# Antibody mutations against a DUF1450 protein

The target was a DUF1450 domain-containing protein from Bacillota, possibly a single domain of it.

Target sequence: MEIVICQLTLEALDNNLKEYLTQNCADDTVLVAKCIGCCGECASTYVVLVDGDPVVASSREKLLERLHSL

Starting antibody Fv (H: heavy, L: light, each numbered sequentially; unprefixed residues are the target's): VH: EVQLLESGGGLVQPGGSLRLSCAASGFTRSYHTEAWVRQAPGKGLEWVSLLNVYVGKIYYADSVKGRFTISRDNSKNTLFLQMNRLRVEDTAVYFCVRTFFVDFELYFLWGRGTLVTVSS VL: DIQMTQSPSTLSASVGDRVTMTCRASQTIYSNLAWYQQKPGKAPKLLIYQADTLESGIPSRFSGSGSGTEFTLTISSLQPDDVATYYCQQLYSGFTFGLGTKVEIK

A model of the two together, with the target as the first chain:
Amino acid sequence: MEIVICQLTLEALDNNLKEYLTQNCADDTVLVAKCIGCCGECASTYVVLVDGDPVVASSREKLLERLHSL
Amino acid sequence: EVQLLESGGGLVQPGGSLRLSCAASGFTRSYHTEAWVRQAPGKGLEWVSLLNVYVGKIYYADSVKGRFTISRDNSKNTLFLQMNRLRVEDTAVYFCVRTFFVDFELYFLWGRGTLVTVSS
Amino acid sequence: DIQMTQSPSTLSASVGDRVTMTCRASQTIYSNLAWYQQKPGKAPKLLIYQADTLESGIPSRFSGSGSGTEFTLTISSLQPDDVATYYCQQLYSGFTFGLGTKVEIK
């Protein structure tokens, strides 16, 4: 899977999220975009795109659980 | 190519109602940000309402809270703005704006606008 | 709402001049700022998003900079086609616009 993280999430919410997902989703590609069109929500909510579709969670651990259930 | 087409504008008396529509052609993806922006004659741009489809949140400017309702029909990929208890100061061109993300590029699409005139 | 203060309100310059306009947010918006160009009777046209990212199809003489609360739009060499009103918009919380900077040719 291709997992896209918003740069705002890294700047404002969780600056280690790329490394965390890379380590825990070893068979997936983890990329960073400057903006995914989520406006300010990327600063307070975990939103990533998985093959273009949003996955939303309240924490990095819940995000990982949802990614693994795909 | 994706195009946005607004409709539903017109002349209405104060206290009246109008429903604006914004149809999108050529693109059916529902994961994006959708908004209404208005511009009074000779004035600047003013945001009205925004639907963040990613997280399912809706936002309203203070000037329209309680009077305007944003909604969408997912089956037709159409955005609506229900405007109630209209005032003279709501007179403006209303633009539909949608954003989407493809191939690491963010696109902002603006419609041509629809004029709403609130006058006795 | 986050207030957006644009300056100057009007800017007059000669063809070929480097022109600069600013936008200030009342609180940090990180880099969540867009710049638009609008000509009379037309919908706004996106120039820059995320403070410094040039939209596809926009001439390279346009550039943006800044983060946090202070942002700048620069036109490196003003052209007659650049006569317009320019708006900033924050996209962090509430999505407010500045009042605009009208650019004129002397």

All structures and outcomes here were computed, so experiments might show different effects on binding.

Trial 1. H:Y31F, H:Y59L and H:F101Y together made the antibody far less likely to bind, by the model. In the parent sequence, the best design so far, H:Y31 rested on P54, H:Y59 hydrogen bonded to E41, and H:F101 lay against A33, C35, I36 and L49. The variant had no reliable pose. Leucine cannot supply that hydrogen bond, and a hydroxyl at H:101 may suit its nonpolar surroundings poorly, but the effects could not be separated.

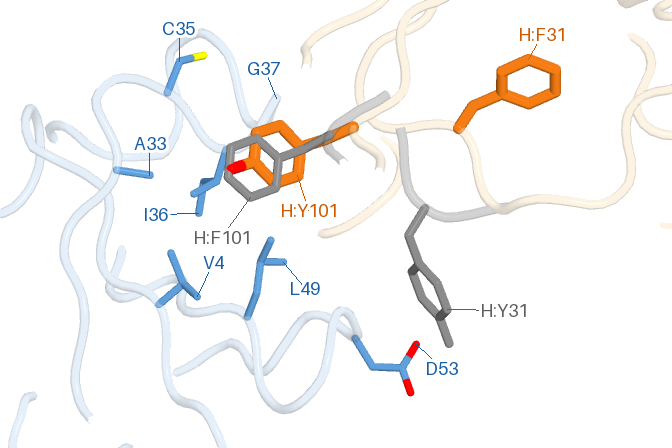
H:F101Y and H:Y31F with target residues including A33, C35, I36, L49 and D53, with old side chains gray, new ones orange and the target blue. Only one of the repeated predictions is pictured each time, with dashes for its possible hydrogen bonds; the discussion ignores those that don't recur across predictions.

Trial 2. The combination of H:F101Y, H:L106R and L:L91A was predicted to destabilize the complex severely. Again the model could not place the antibody with confidence. H:L106 had covered C35 and G37, which offer arginine no countercharge, while L:L91 had bonded to G40 through its backbone, which alanine retains. H:F101Y was common to both trials so far, making it a suspect.

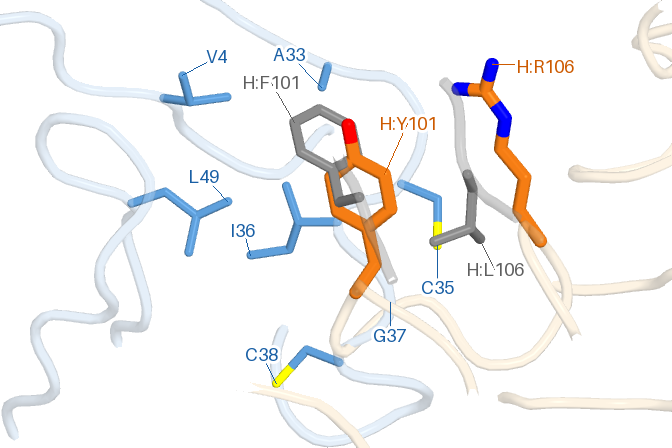
H:F101Y and H:L106R, laid onto the earlier design's pose, near A33, C35, I36, G37 and L49.

Trial 3. H:L50A, H:Y59N and L:Q50E were expected to hurt. H:L50 had only grazed C39, and alanine made no lasting contact. The short asparagine at H:59 lost the tyrosine's hydrogen bond to E41. L:E50 stayed against K34 and added C35, but formed no salt bridge with the lysine. The lost bond to E41 seemed the likeliest cost.

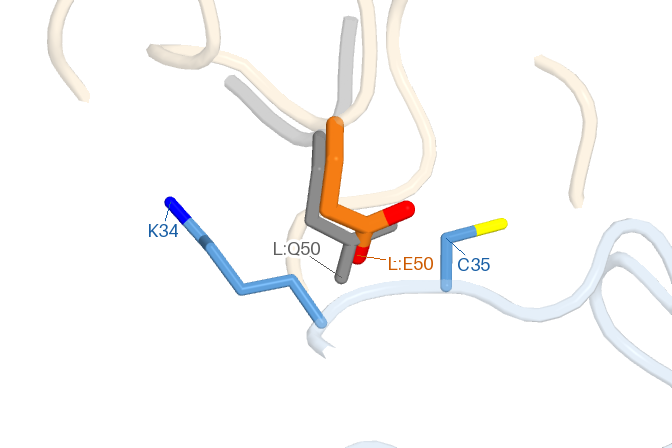
L:Q50E beside K34 and C35.

Trial 4. With H:Y31L and H:L106V, the antibody was about as likely to bind as the parent sequence, by the model, and the pair was not kept. H:L31 held the contact with P54 and added D53. H:V106 stayed on C35 but no longer reached G37, while L:Y49 picked up C35. Both positions appeared to tolerate a smaller nonpolar side chain.

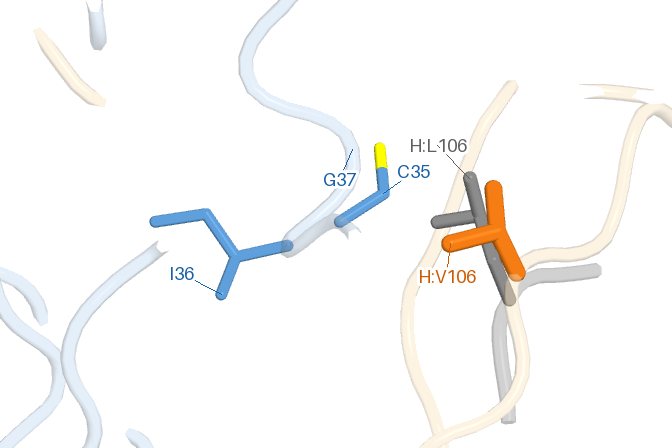
H:L106V near C35, I36 and G37.

Trial 5. H:Y54K with L:Y92K was predicted to destabilize the complex. H:Y54 had hydrogen bonded to the I36 backbone and spread across I36, G37, C38, L49 and P54. Lysine kept only P54 and formed a salt bridge with D53. L:K92 only skimmed A43, where tyrosine had packed. Despite some new contacts nearby, the H:K57 salt bridge to E41 and the L:L91 bond to G40 disappeared. A new charge pair apparently could not replace the aromatic packing.

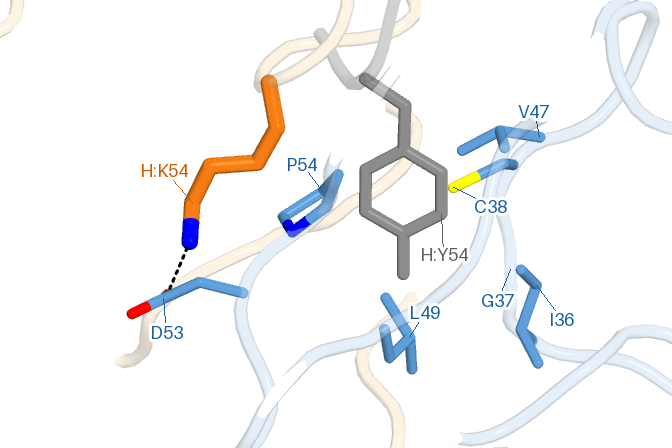
H:Y54K among I36, G37, C38, L49, D53 and P54.

Trial 6. Introducing H:F104H and H:L106Q left the antibody less likely to bind, by the model. H:F104 had sat on the nonpolar strand residues V4, L31 and A33, and histidine left them to hydrogen bond with E2. H:Q106 kept C35 and bonded to the G37 backbone. The new polar bonds probably did not repay the loss of hydrophobic contact on the strands.

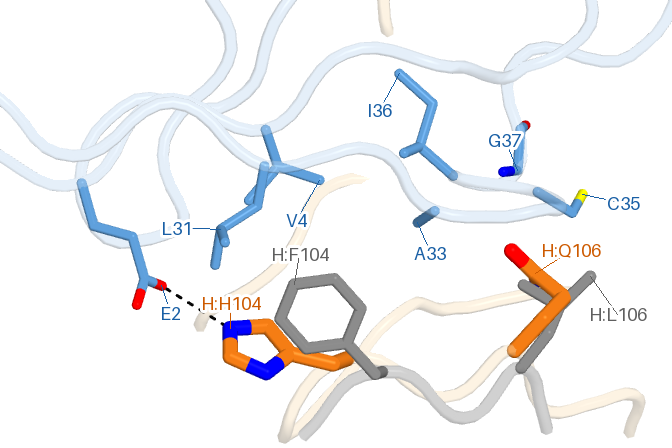
H:F104H and H:L106Q with E2, V4, L31, A33, C35 and G37.

Trial 7. H:K57Y, H:F101I and L:Y92L were expected to hurt badly. No dependable pose emerged, so only the old contacts offered clues. Tyrosine could not reproduce the salt bridge from H:K57 to E41. The other mutations replaced flat rings with branched side chains, at H:101 on the patch around I36 and at L:92 against A43. Any of these might have contributed.

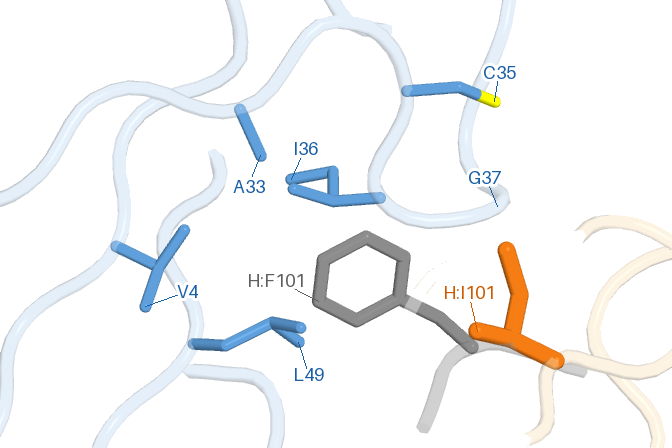
H:F101I near A33, C35, I36 and L49.

Trial 8. H:R29P, H:L106M and L:Y30M were predicted to leave the complex about as stable as before, and the parent sequence stayed. Proline gave up a marginal contact with G52. H:M106 retained C35 and G37 and added I36, while L:M30 covered L8 and A12 as tyrosine had. Elsewhere, H:F101 lost C35 and L:T53 lost its hydrogen bond to K34. Flexible, nonpolar methionine seemed an adequate substitute at both sites.

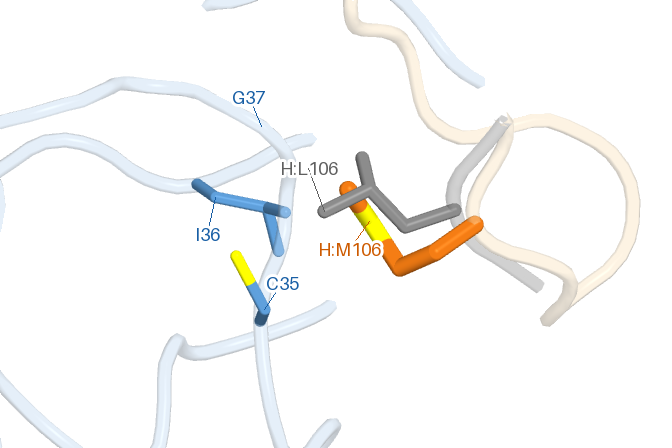
H:L106M alongside C35, I36 and G37.

Trial 9. Pairing H:Y54R with L:Y92F made the antibody much less likely to bind, by the model. The variant's position on the target was uncertain. L:Y92F removed just a hydroxyl from the ring on A43, whereas H:Y54R put a flexible, charged side chain in place of the ring fitted along I36 to C38. As with lysine in trial 5, losing H:Y54 was a plausible cause.

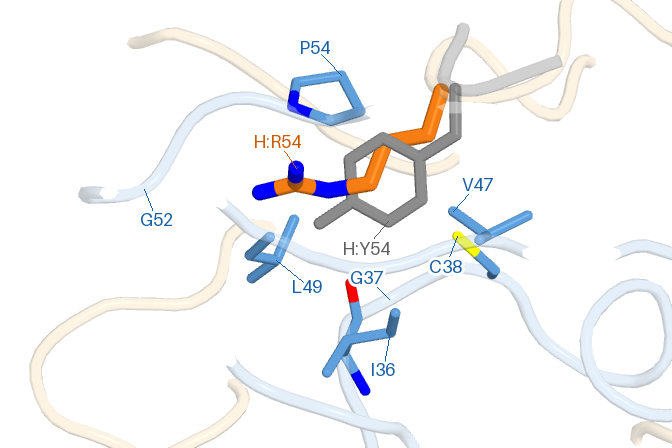
H:Y54R near I36, G37, C38, L49 and P54.

Trial 10. L:N32D and L:Y92F were predicted to stabilize the complex, and this variant became the parent sequence. L:D32 settled against L8, which asparagine had only brushed, and L:F92 reached L8 while keeping A43. A ring without a hydroxyl may suit these nonpolar helix residues better. L:F95 gained G40, the H:N52 hydrogen bond moved from the C38 backbone to C39, and L:T53 lost its bond to K34. The result also pointed to H:Y54R as the main problem in trial 9.

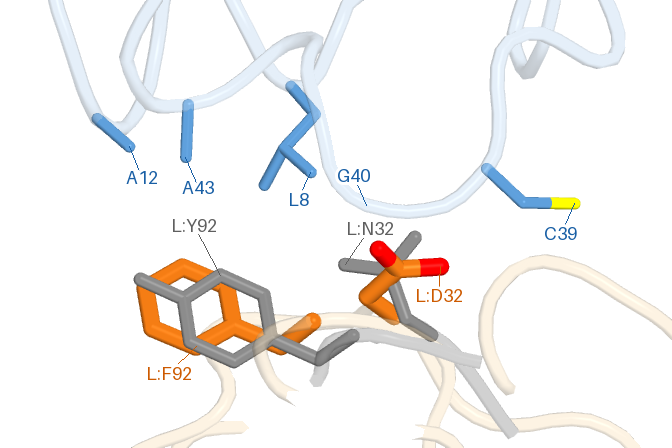
L:Y92F and L:N32D with L8, A12, G40 and A43.

Trial 11. H:E34D, H:T99L and the reversion L:D32N were expected to help, and all were carried forward. H:L99 packed against G37, which threonine had scarcely reached, perhaps filling a gap beside a residue with no side chain. H:34 had no lasting target contact in either form, so contacts did not explain its role. L:N32 eased away from L8, while the hydrogen bonds from H:N52 to C38 and L:T53 to K34 returned. The aspartate at L:32 was evidently dispensable in this setting.

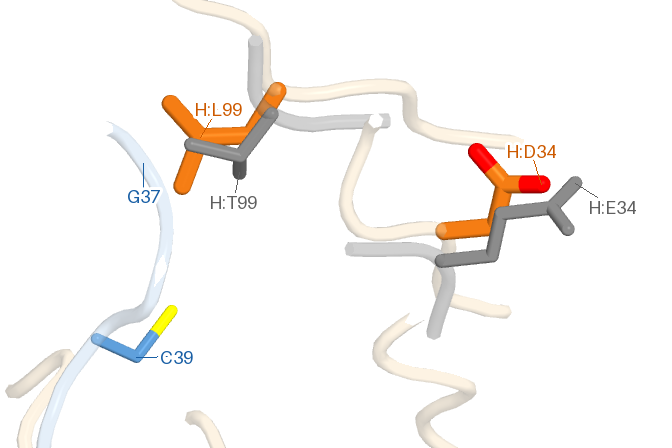
H:T99L and H:E34D with G37 and C39.

Trial 12. The model rated a variant with H:T33K and L:Y30W less likely to bind. H:T33 had hydrogen bonded to the G37 backbone and touched C39, but lysine only lay against C38. H:N52 also lost its bond to C38, H:F101 lost V4 and L:F95 lost C39. Since L:W30 preserved the tyrosine's contacts with L8, E11 and A12, the long lysine was the more probable source of the disruption.

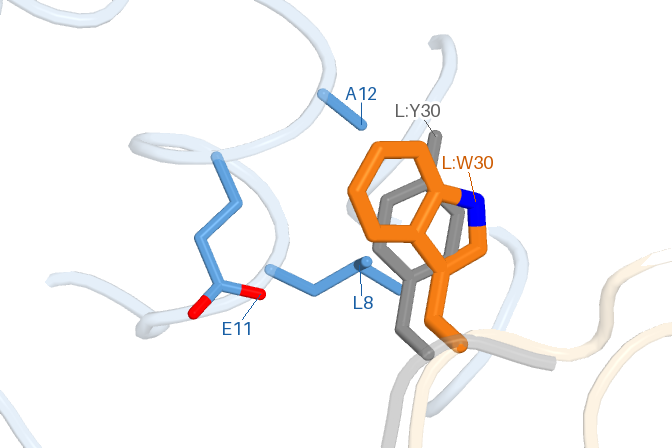
L:Y30W against L8, E11 and A12.

Trial 13. A large destabilization of the complex was predicted for H:F101V with L:L91I. In this parent sequence H:F101 spanned V4, A33, C35, I36 and L49, and valine reached only I36. H:L99 lost G37 as well. L:91 made just glancing contact with C39 and G40 both before and after, so the poorly filled hydrophobic patch was the best explanation.

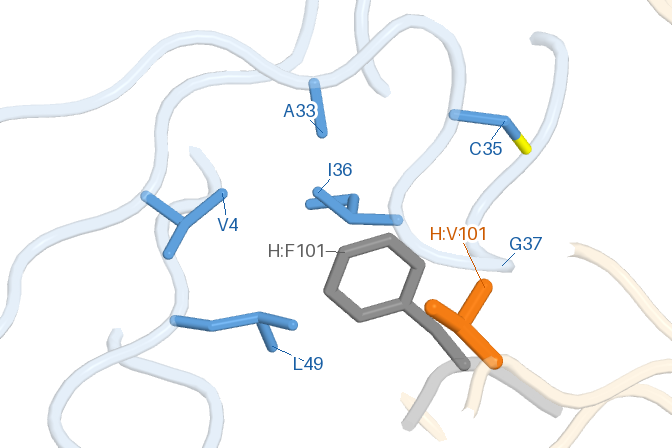
H:F101V with V4, A33, C35, I36 and L49.

Trial 14. H:T33R, H:K57Y and H:L106D were expected to hurt greatly. The model found no convincing arrangement for the complex. The mutations removed the threonine bonded to G37, the lysine paired with E41 and the leucine on C35. Placing a bulky arginine and a charged aspartate against an uncharged stretch of loop may have compounded the loss of the salt bridge.

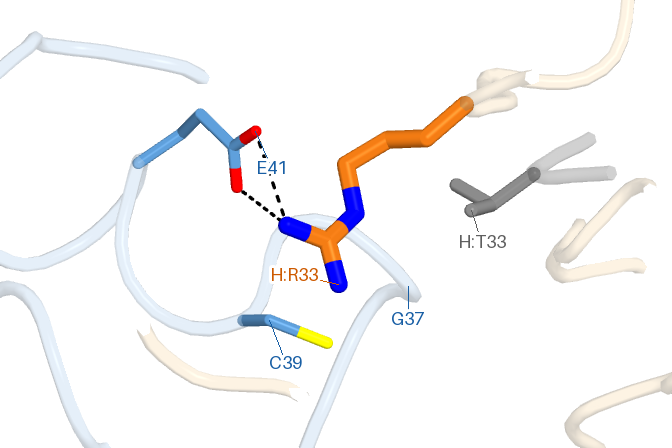
H:T33R near G37, C39 and E41.

Trial 15. H:S30K, H:Y31G and H:Y107R made the antibody more likely to bind, by the model, and gave a new parent sequence. H:K30 took over the packing on D53 and P54 from H:Y31, whose replacement barely reached P54. Glycine may have given the loop room, and lysine may suit the acidic D53, though no salt bridge appeared. H:107 stayed clear of the target. H:Y54 lost L49, H:L99 lost G37 and L:Y30 lost E11, so contacts explained the gain only partly.

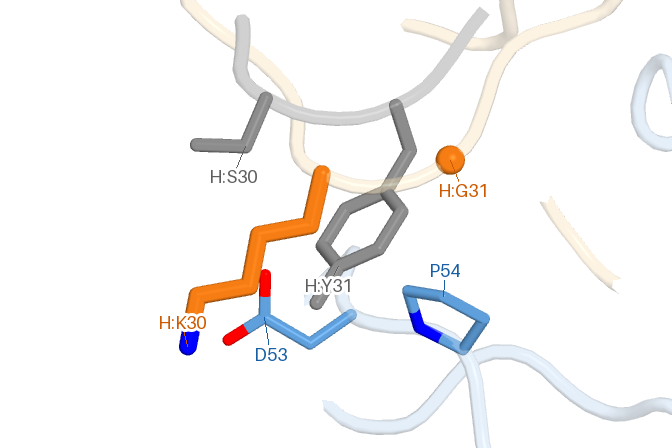
H:Y31G and H:S30K beside D53 and P54.

Trial 16. Together, H:Y54N, H:K57H and L:L91R were predicted to destabilize the complex strongly. No pose could be trusted. Asparagine was probably too small to cover G37, C38, V47 and P54 as H:Y54 had, and histidine, shorter than lysine and mostly neutral, would be a poor partner for E41. Arginine also brought bulk and charge to L:91, whose backbone had bonded to G40.

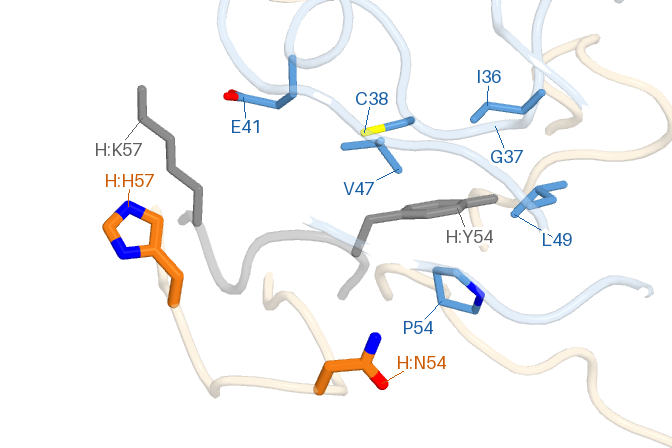
H:Y54N and H:K57H, laid onto the earlier design's pose, near I36, G37, C38, E41, V47 and P54.

Trial 17. With H:T33A and L:F95K, the antibody became far less likely to bind, by the model. Alanine lacked the hydroxyl that had bonded to the G37 backbone and made only faint contact with G37 and C39. L:K95 stayed on C39 and gained a hydrogen bond to its backbone, but put a charge where a nonpolar ring had been. Either change could have been costly.

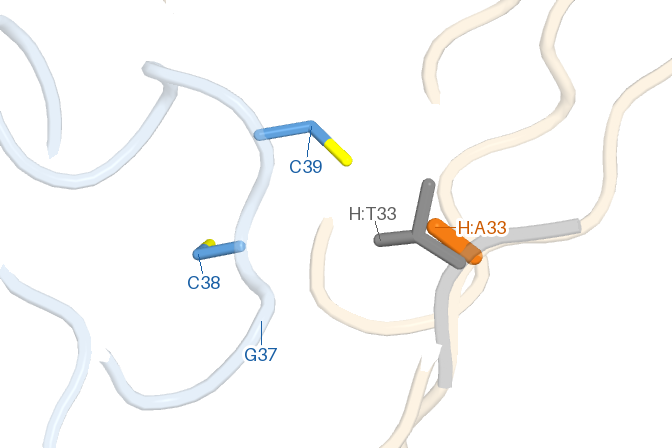
H:T33A next to G37, C38 and C39.

The best design overall came from trial 15 and carried H:S30K, H:Y31G, H:E34D, H:T99L, H:Y107R and L:Y92F. It had a confidently modelled interface and was predicted to be far more likely to bind than the starting antibody.

Final sequence: VH: EVQLLESGGGLVQPGGSLRLSCAASGFTRKGHTDAWVRQAPGKGLEWVSLLNVYVGKIYYADSVKGRFTISRDNSKNTLFLQMNRLRVEDTAVYFCVRLFFVDFELRFLWGRGTLVTVSS VL: DIQMTQSPSTLSASVGDRVTMTCRASQTIYSNLAWYQQKPGKAPKLLIYQADTLESGIPSRFSGSGSGTEFTLTISSLQPDDVATYYCQQLFSGFTFGLGTKVEIK

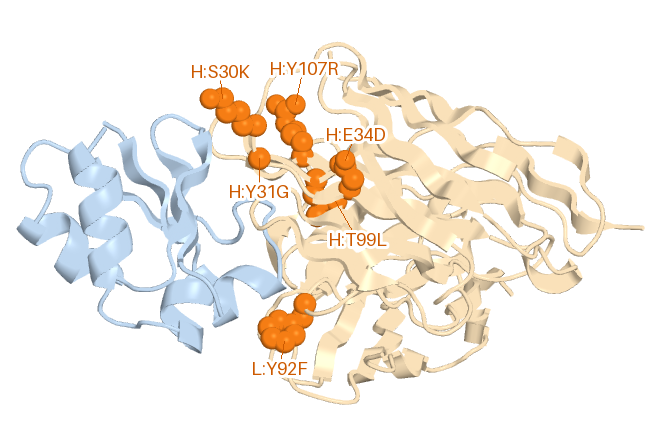
The whole final complex, with the target pale blue, the binder pale orange and side chains that differ from the start as orange spheres.

Mutations were always tested in groups, so what this target wants at any one position remains an inference. The predictions favored aromatic rings on its hydrophobic surfaces: H:F101 over V4, A33, C35, I36 and L49, H:F104 over V4, L31 and A33, and L:F92 between L8 and A43. H:Y54 combined packing on G37, C38, V47 and P54 with a hydrogen bond to the I36 backbone. Every variant that replaced H:F101 or H:Y54 was predicted to do worse.

Along the loop from I36 to G40, the predictions favored neutral partners, with H:T33, H:N52 and the backbone of L:L91 bonding to the target's main chain and L:F95 covering C39. They placed polar and charged partners at the charged side chains: H:K57 and H:Y59 for E41, and L:D52 and L:T53 for K34, although that last pair was never varied.

There was more freedom at H:106, which accepted leucine, valine or methionine, at L:30, which accepted methionine, and near D53 and P54, where H:K30 with H:G31 featured in the best design. The predictions argued against shrinking H:101 or adding a hydroxyl there, putting charges at H:33, H:54, H:106 or L:95, giving up the bonds to E41, and trading broad nonpolar packing for an isolated polar contact.